Binder substitutions against a halobacterial output domain

The target is a halobacterial output domain-containing protein from Natrialbaceae.

Target sequence: MTRDESEPATGSEATTESAATDGAEPAGSLWADLLADANAIAEEYRDEGWDVVVLEPTAVSPVDRDERVGLDVTVSDAEYEIVEELIEEGAVTITSANVYYRPVAADGSERRLALTVERDESSETAIFVPLTYDLSTCRDVFETALLEEQLLTHVTTPSTARWVSFSHDDPSLFLEESDVRAWGPDDE

Starting minibinder sequence: MRRIRARKIVTRPARDERQDWYFVLSERSSLPFSSRAEARALAENGDVLWFVRQATAVAVYLYEEE

This is the structural model for those sequences.
Amino acid sequence: MTRDESEPATGSEATTESAATDGAEPAGSLWADLLADANAIAEEYRDEGWDVVVLEPTAVSPVDRDERVGLDVTVSDAEYEIVEELIEEGAVTITSANVYYRPVAADGSERRLALTVERDESSETAIFVPLTYDLSTCRDVFETALLEEQLLTHVTTPSTARWVSFSHDDPSLFLEESDVRAWGPDDE
Amino acid sequence: MRRIRARKIVTRPARDERQDWYFVLSERSSLPFSSRAEARALAENGDVLWFVRQATAVAVYLYEEE
């Protein structure tokens, strides 16, 4: 036996990052991995002829107001303008989203990671929206979403009172099966 | 007083057959599976596992007046 089982160092602090970072907040290495994977998937889309915008949100926060229950996804002014032009000018009509959900490795973790790829197949245009959300603060958003069968994400920037909302008809894709059992309506 | 307005972008849900994709995204490309449990059982150490499925989605541009 040895001396140590010191182990923790690596890994997953999900917090993961307690070491270097941030407000002591974790997300750093898992978030960086999510962004790297999103860019790799985007390159596969581009190799198949798609036009792709990969957003890099600086915050993802719950919003609980009557008309806007969902996740606010804060991006840069430049990124927001690209998304607004795509959607408002009518060249892109989103009809589906591929939801890439990263399963949690440890039970009890409250941090979730996903990538939504908002798609217009007719123009082969996609908007990649990487997301991270903490269920301890987003529970009401997801309970509402499961009940209404609609999860809203709102892409915005702090400098404007405008946003682009994406509605998704299967919120369970953003959650572990145990989350759905705990928070969803019983059988529907 | 603020009001939320939408410029409606006319979309229709895509109601084609939805295909469930559950796959491992490390050194292997996507591997279609029929369930999350199946994909978990096949993942190996070091694999990065994603669960992927398509949802119907709609985008709407919105703004507050004033």
């Amino acid at each position: 036996m040895t001396r140590d089982e010191s182990e923790p160092a690596t890994g997953s602090e999900a917090t993961t990052e307690s070491a270097a970072t941030d407000g002591a907040e974790p997300a750093g290495s898992l978030w960086a991995d999510l962004l790297a994977d999103a860019n790799a998937i985007a390159e596969e889309y581009r190799d198949e002829g798609w036009d792709v915008v990969v957003l890099e949100p600086t915050a993802v926060s719950p919003v609980d107001r009557d008309e806007r229950v969902g996740l606010d996804v804060t991006v840069s002014d430049a990124e927001y303008e690209i998304v607004e032009e795509l959607i408002e000018e009518g060249a892109v009509t989103i009809t589906s989203a591929n939801v890439y959900y990263r399963p949690v490795a440890a039970d009890g973790s409250e941090r979730r990671l996903a990538l939504t790829v908002e798609r217009d197949e007719s123009s082969e245009t996609a908007i990649f929206v990487p997301l991270t959300y903490d269920l301890s603060t987003c529970r009401d958003v997801f309970e509402t979403a499961l009940l209404e069968e609609q999860l809203l994400t709102h892409v915005t920037t702090p400098s404007t009172a405008r946003w682009v909302s994406f509605s998704h008809d299967d919120p369970s894709l953003f959650l572990e099966e145990s989350d759905v059992r705990a928070w969803g309506p019983d059988d529907e | 007083m603020r009001r939320i307005r939408a410029r409606k972008i006319v979309t229709r849900p895509a109601r084609d057959e939805r295909q469930d994709w559950y796959f491992v995204l490390s050194e292997r490309s996507s591997l279609p599976f029929s369930s999350r449990a199946e994909a978990r059982a096949l993942a190996e150490n070091g694999d990065v596992l994603w669960f992927v499925r398509q949802a119907t989605a709609v985008a709407v541009y919105l703004y507050e007046e004033e």

Every structure and effect on binding described here comes from computation, not from experiment.

What happens when the binder takes threonine in place of Arg18, proline in place of Phe23, isoleucine in place of Gln54 and alanine in place of Val58? On the target, Arg18 forms salt bridges with Asp169 and Asp170, Phe23 rests against Tyr100, Gln54 touches Ser96 and hydrogen-bonds to Asn98, and Val58 pairs backbones with Ser167.

Result: Computed binding goes down, and the model cannot place this mutant reliably. Lost charge pairing or a proline within a strand could be responsible. The starting design stays.

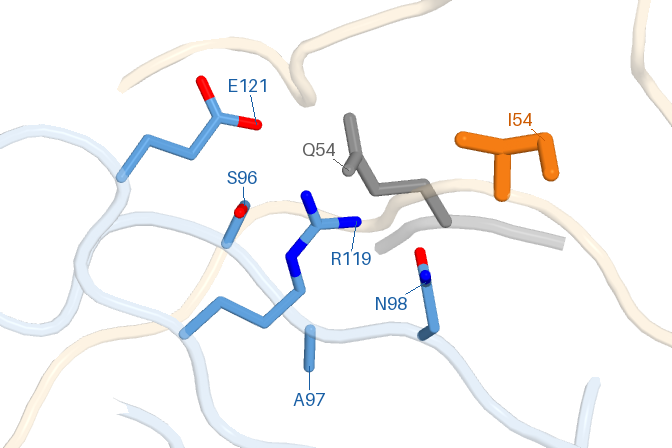
Isoleucine in place of Gln54 near target Ser96 and Asn98, with the old side chain gray, the new one orange and target residues blue. Only one of the repeated predictions is pictured each time, with dashes for its possible hydrogen bonds; a bond that most other predictions lack is treated as absent in the text.

What about tyrosine in place of Trp50, serine in place of Ala55 and phenylalanine in place of Tyr63? Trp50 lies among the target's Leu34, Asp37, Tyr100, Tyr101 and Arg102, Ala55 pairs backbones with Ala97, and Tyr63 touches Arg162.

Result: The modelled interface improves, making this the best design so far. Tyr50 keeps the same neighbors and adds a hydrogen bond to target Asp37, while Ser55 reaches Leu173. The binder shifts, its last strand sliding by one residue, so Phe63 now pairs with target Trp163 and touches Ser165. Either the added bond or the new alignment may help.

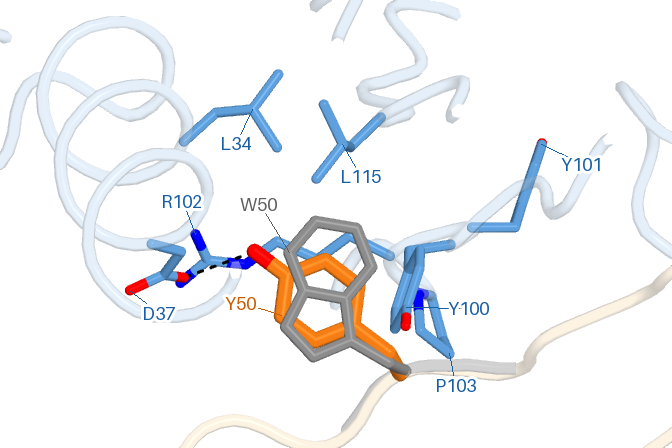
Tyrosine in place of Trp50, beside target Leu34, Asp37 and Tyr100.

Does glutamate in place of Arg40 matter? Since the shift, this binder helix residue has had no lasting contact with the target.

Result: Computed binding is essentially unchanged, and the substitution is dropped. Glu40 also makes no steady contact, which probably explains why reversing the charge matters little.

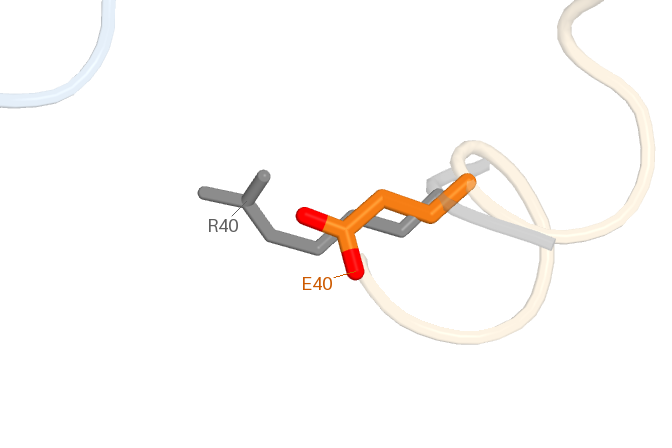
Glutamate in place of Arg40, with no target residue close enough to draw.

How does the binder fare with proline in place of Asp16, leucine in place of Phe23, glycine in place of Ala57 and serine in place of Ala59? Asp16 has no regular partner, Phe23 touches the target's Ile41 and Tyr100, and Ala57 and Ala59 pair backbones with Asp169 and Ser167.

Result: The set is predicted to boost binding and is carried forward. Both backbone pairings persist, Leu23 retains only Tyr100, and Pro16 grazes Asp169. Binder Arg12 gains a salt bridge to Asp169, perhaps because the altered loops settle differently.

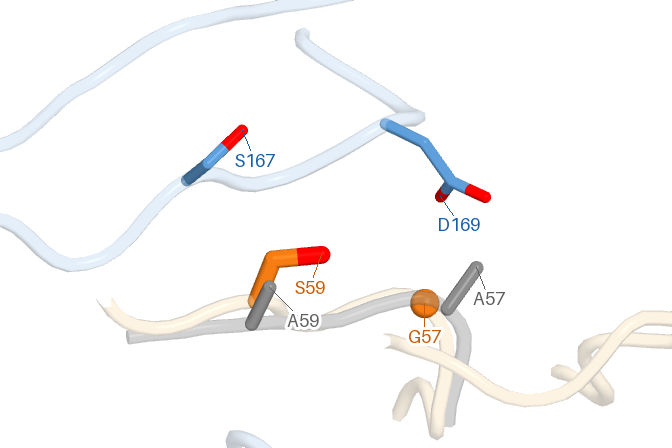
Glycine in place of Ala57 and serine in place of Ala59, with target Ser167 and Asp169.

What follows from glutamate in place of Asp20, tyrosine in place of Leu42 and leucine in place of Phe51? Only Phe51 steadily engages the target, pairing backbones with Tyr101.

Result: The modelled interface deteriorates sharply, and the mutant is set aside. Leu51 keeps the pairing, and Glu20 and Tyr42 find no steady partners. Binder Arg12 loses its salt bridge, hinting at an indirect effect, but the local contacts offer no explanation.

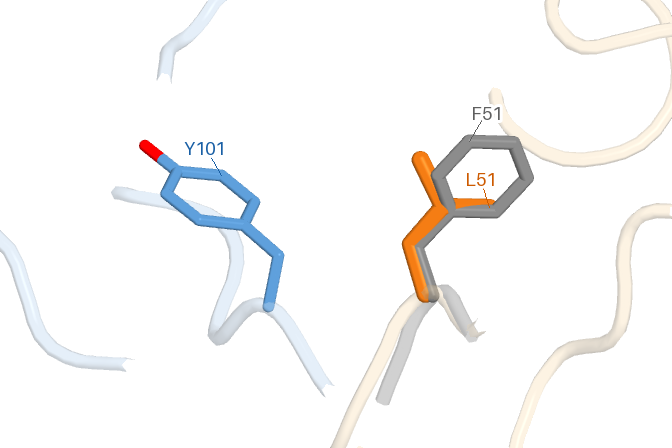
Leucine in place of Phe51, next to target Tyr101.

What do isoleucine in place of Val52, phenylalanine in place of Tyr61 and arginine in place of Phe63 do? Val52 touches target Tyr100, and Tyr61 pairs with Ser165 and touches Ser167. Phe63 sits among Arg68, Leu152, Trp163 and Ser165.

Result: This mutant is much less likely to bind, by the model, and is discarded. Ile52 still meets Tyr100, but Phe61 loses Ser167. Arg63 bonds to the target's Glu67 backbone and keeps only Trp163 of its former neighbors. A positive charge may suit this partly nonpolar patch beside Arg68 poorly.

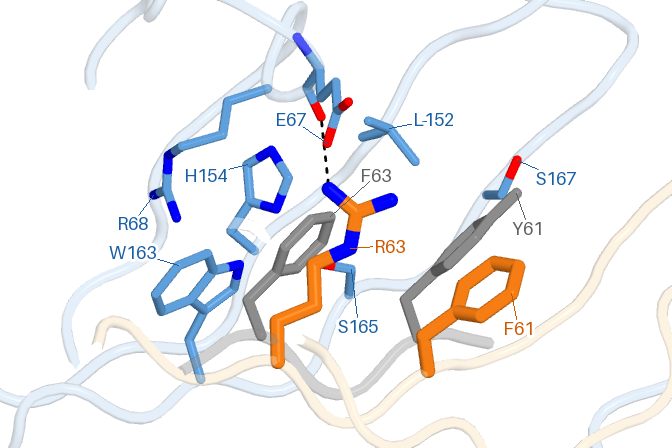
Arginine in place of Phe63 and phenylalanine in place of Tyr61, near target Arg68, Trp163 and Ser167.

What if the binder has glycine in place of Ser29, threonine in place of Val48 and leucine in place of Phe51? Ser29 has no steady partner, Val48 touches target Arg102, and Phe51 pairs with Tyr101.

Result: Computed binding goes up, and all three are kept. Gly29 lightly meets target Glu44, and Thr48 brushes Asp37 and Arg102. Leu51 adds contact with Tyr101 and Pro103, a plausible nonpolar fit. Its earlier poor showing therefore probably reflects the substitutions accompanying it.

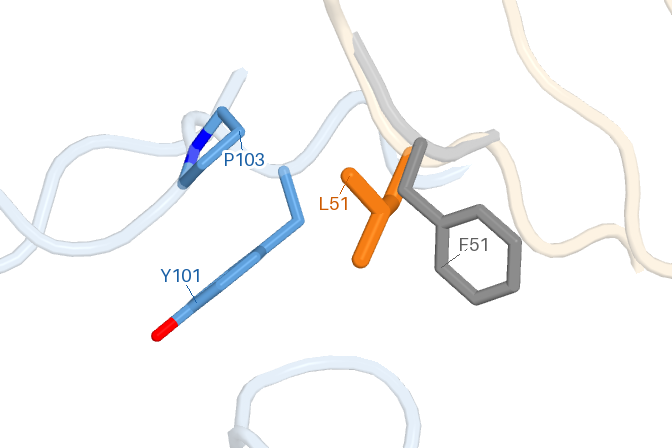
Leucine in place of Phe51, with target Tyr101 and Pro103.

How do leucine in place of Ile9, histidine in place of Ser30 and valine in place of Tyr50 compare? Ile9 touches target Ile87, Ser30 hydrogen-bonds to Glu44, and Tyr50 occupies the site around Asp37 and Tyr100.

Result: Predicted binding holds about level, so the best design so far stands. Leu9 and Val50 make only faint contact, and Val50 loses Asp37. His30 keeps a bond to Glu44 and spreads over target Ala40 and Ile41. Gains and losses may cancel.

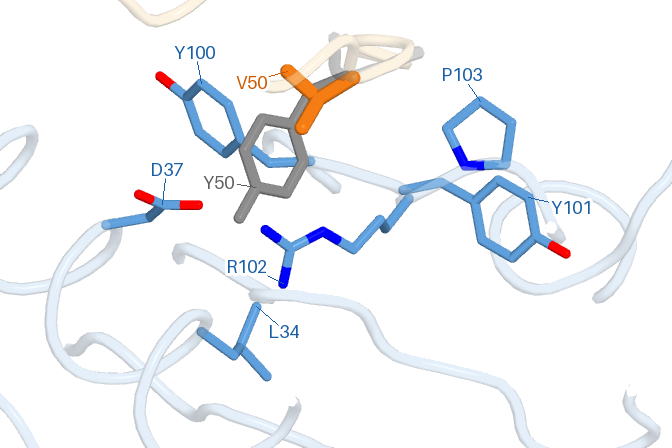
Valine in place of Tyr50, near target Asp37, Tyr100 and Tyr101.

What comes of valine in place of both Arg18 and Tyr50, methionine in place of Phe63 and tryptophan in place of Glu64? Arg18 engages the target's Asp170, Ser172 and Leu173, and Glu64 touches Arg162. Tyr50 bonds to Asp37, and Phe63 lies by Trp163.

Result: The combination is computed to be strongly unfavorable and is dropped. Val18 cannot form the Asp170 salt bridge, Val50 gives up Leu34, Asp37 and Arg102, and Met63 loses Arg68 and Leu152. Trp64 still touches Arg162. Since Val50 was tolerated before, the losses may be cumulative.

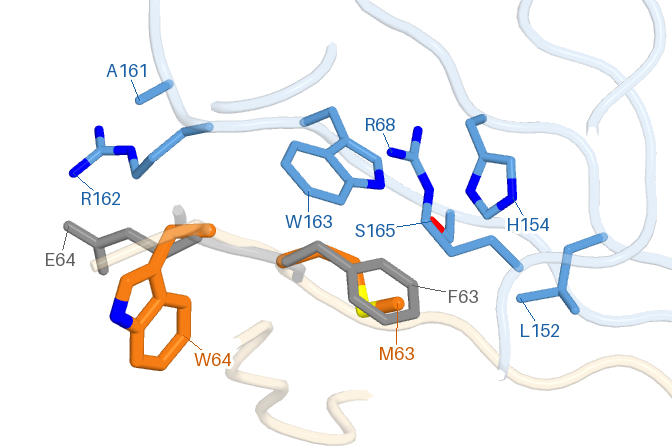
Methionine in place of Phe63 and tryptophan in place of Glu64, near target Arg162 and Trp163.

What is the effect of methionine in place of Leu49, tyrosine in place of Arg53 and histidine in place of Ser59? Leu49 touches target Pro103, and Ser59 pairs with Ser167. Arg53 pairs with Val99, lies against Tyr101 and Leu173, and bonds to the Leu173 and Leu175 backbones.

Result: Computed binding goes down steeply, so none is retained. Met49 only skims Pro103, Tyr53 loses Tyr101 and the Leu173 bond, and His59 gains a bond to Asp169. Rigid rings may fit these paired strands poorly, though neither is tested alone.

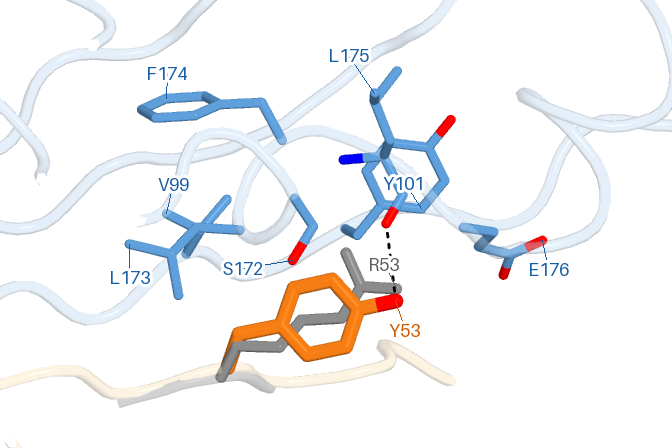
Tyrosine in place of Arg53, near target Tyr101, Leu173 and Leu175.

And methionine in place of Arg53, isoleucine in place of Leu62 and leucine in place of Phe63? Arg53 reaches target Tyr101 and Leu173, Leu62 touches Arg162, and Phe63 spans Arg68, Leu152, Trp163 and Ser165.

Result: The modelled interface is about as good as before, and the mutant is not adopted. Met53 loses the side-chain hydrogen bonds but keeps Tyr101 and Leu173, suggesting that a long, flexible chain does much of the job. Ile62 meets target Ile87 and Glu88, possibly offsetting Leu63, which retains only Trp163.

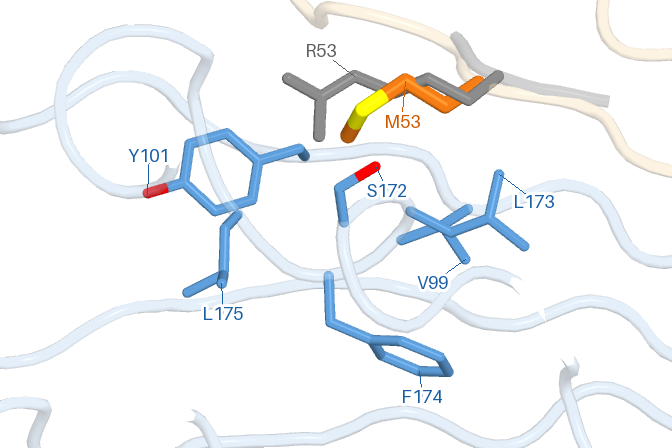
Methionine in place of Arg53, beside target Tyr101 and Leu173.

What does leucine in place of Ile9 do alone? Ile9, in the binder's first strand, rests against Ile87 on a target helix.

Result: The mutant is more likely to bind, by the model, and becomes the best design so far. Leu9 touches Ile87 only lightly, and binder Val60 loses that contact. The substitution earns the credit, but the contacts do not reveal why.

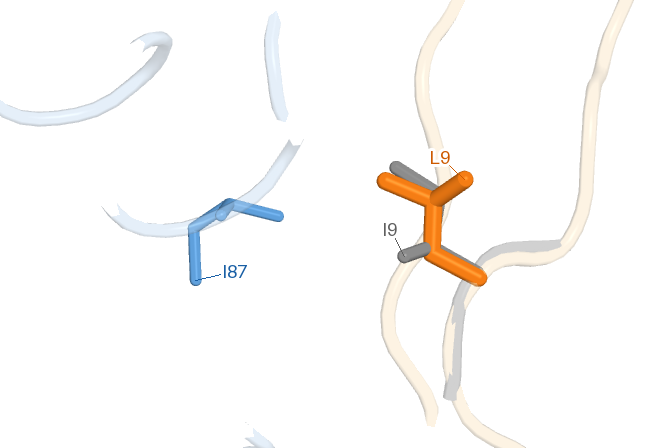
Leucine in place of Ile9, near target Ile87.

What happens with tryptophan in place of Tyr50, phenylalanine in place of Leu51 and proline in place of Val60? Tyr50 bonds to target Asp37, Leu51 touches Tyr101, Pro103 and Glu176, and Val60 meets Ile94 and Phe166.

Result: These are predicted to diminish binding greatly and are discarded. Trp50 lacks the Asp37 bond, and Phe51 keeps only Tyr101. Pro60 retains its neighbors, but proline has no backbone NH and may distort the strand.

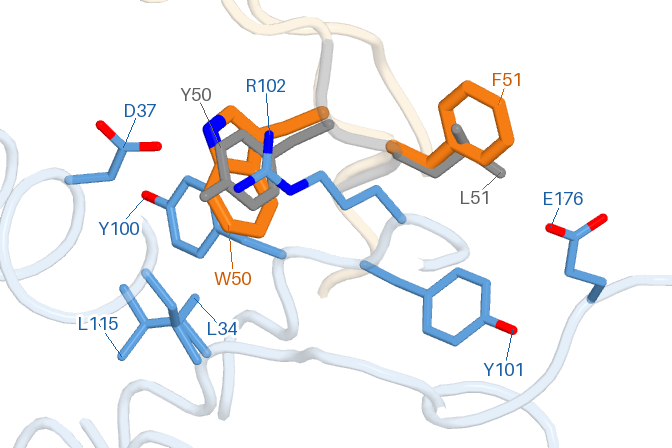
Tryptophan in place of Tyr50 and phenylalanine in place of Leu51, near target Asp37 and Tyr101.

How about valine in place of Ile4, tyrosine in place of Arg12, alanine in place of Val60 and leucine in place of Glu65? On the target, Ile4 touches Arg68 and Trp163, Arg12 forms a salt bridge with Asp169, Val60 meets Ile94 and Phe166, and Glu65 pairs with Ala161.

Result: The modelled interface deteriorates badly, and the set is dropped. Val4 loses steady contact, and Tyr12 merely brushes Ser172. Ala60 adds Ile87 and Leu65 adds Trp163, apparently too little to offset the lost salt bridge and smaller nonpolar side chains.

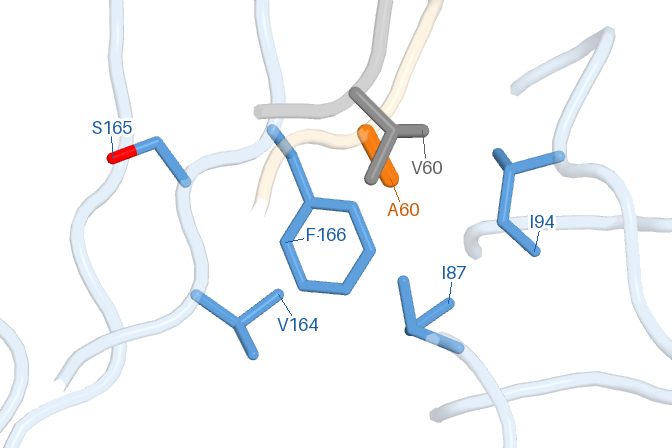
Alanine in place of Val60, near target Ile87, Ile94 and Phe166.

What does histidine in place of Val60 do alone? Valine sits against the target's nonpolar Ile94 and Phe166.

Result: Computed binding goes down, and valine stays. His60 additionally touches target Ile87 and Thr93, but a larger, polar ring probably suits this greasy site less well.

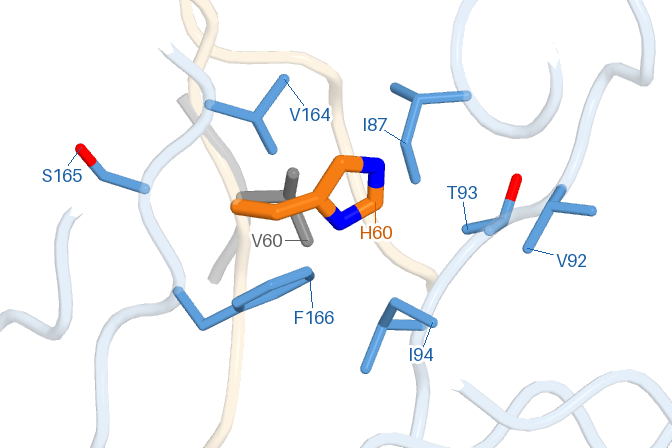
Histidine in place of Val60, among target Ile87, Thr93, Ile94 and Phe166.

The best design overall is the mutant that adds Leu9 alone to the earlier retained substitutions. It has a confidently modelled interface and far better predicted binding than the start.

Final sequence: MRRIRARKLVTRPARPERQDWYLVLSERGSLPFSSRAEARALAENGDTLYLVRQSTGVSVYLFEEE

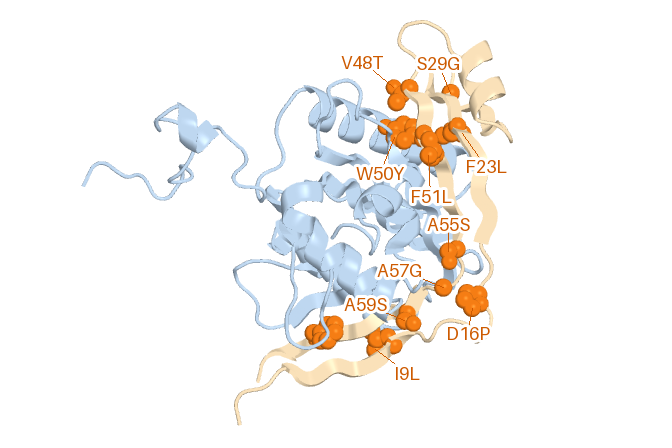
The final complex, with the target pale blue, the binder pale orange and side chains that differ from the start as orange spheres.

The predictions favor a binder whose strands pair with two target stretches, Ala97 to Tyr101 and Ala161 to Asp169. Along those strands they favor tyrosine at binder position 50 to reach target Asp37, leucine at 51, a long flexible side chain at 53, small residues at 55, 57 and 59, compact nonpolar valine at 60 and phenylalanine at 63. Elsewhere they favor leucine at 9 and arginines at 12 and 18 facing target Asp169 and Asp170.

The predictions disfavor histidine at 60. Less certainly, because these changes came in groups, they argue against strand prolines, rings at 53 and 59, arginine at 63 and removing the arginines at 12 and 18.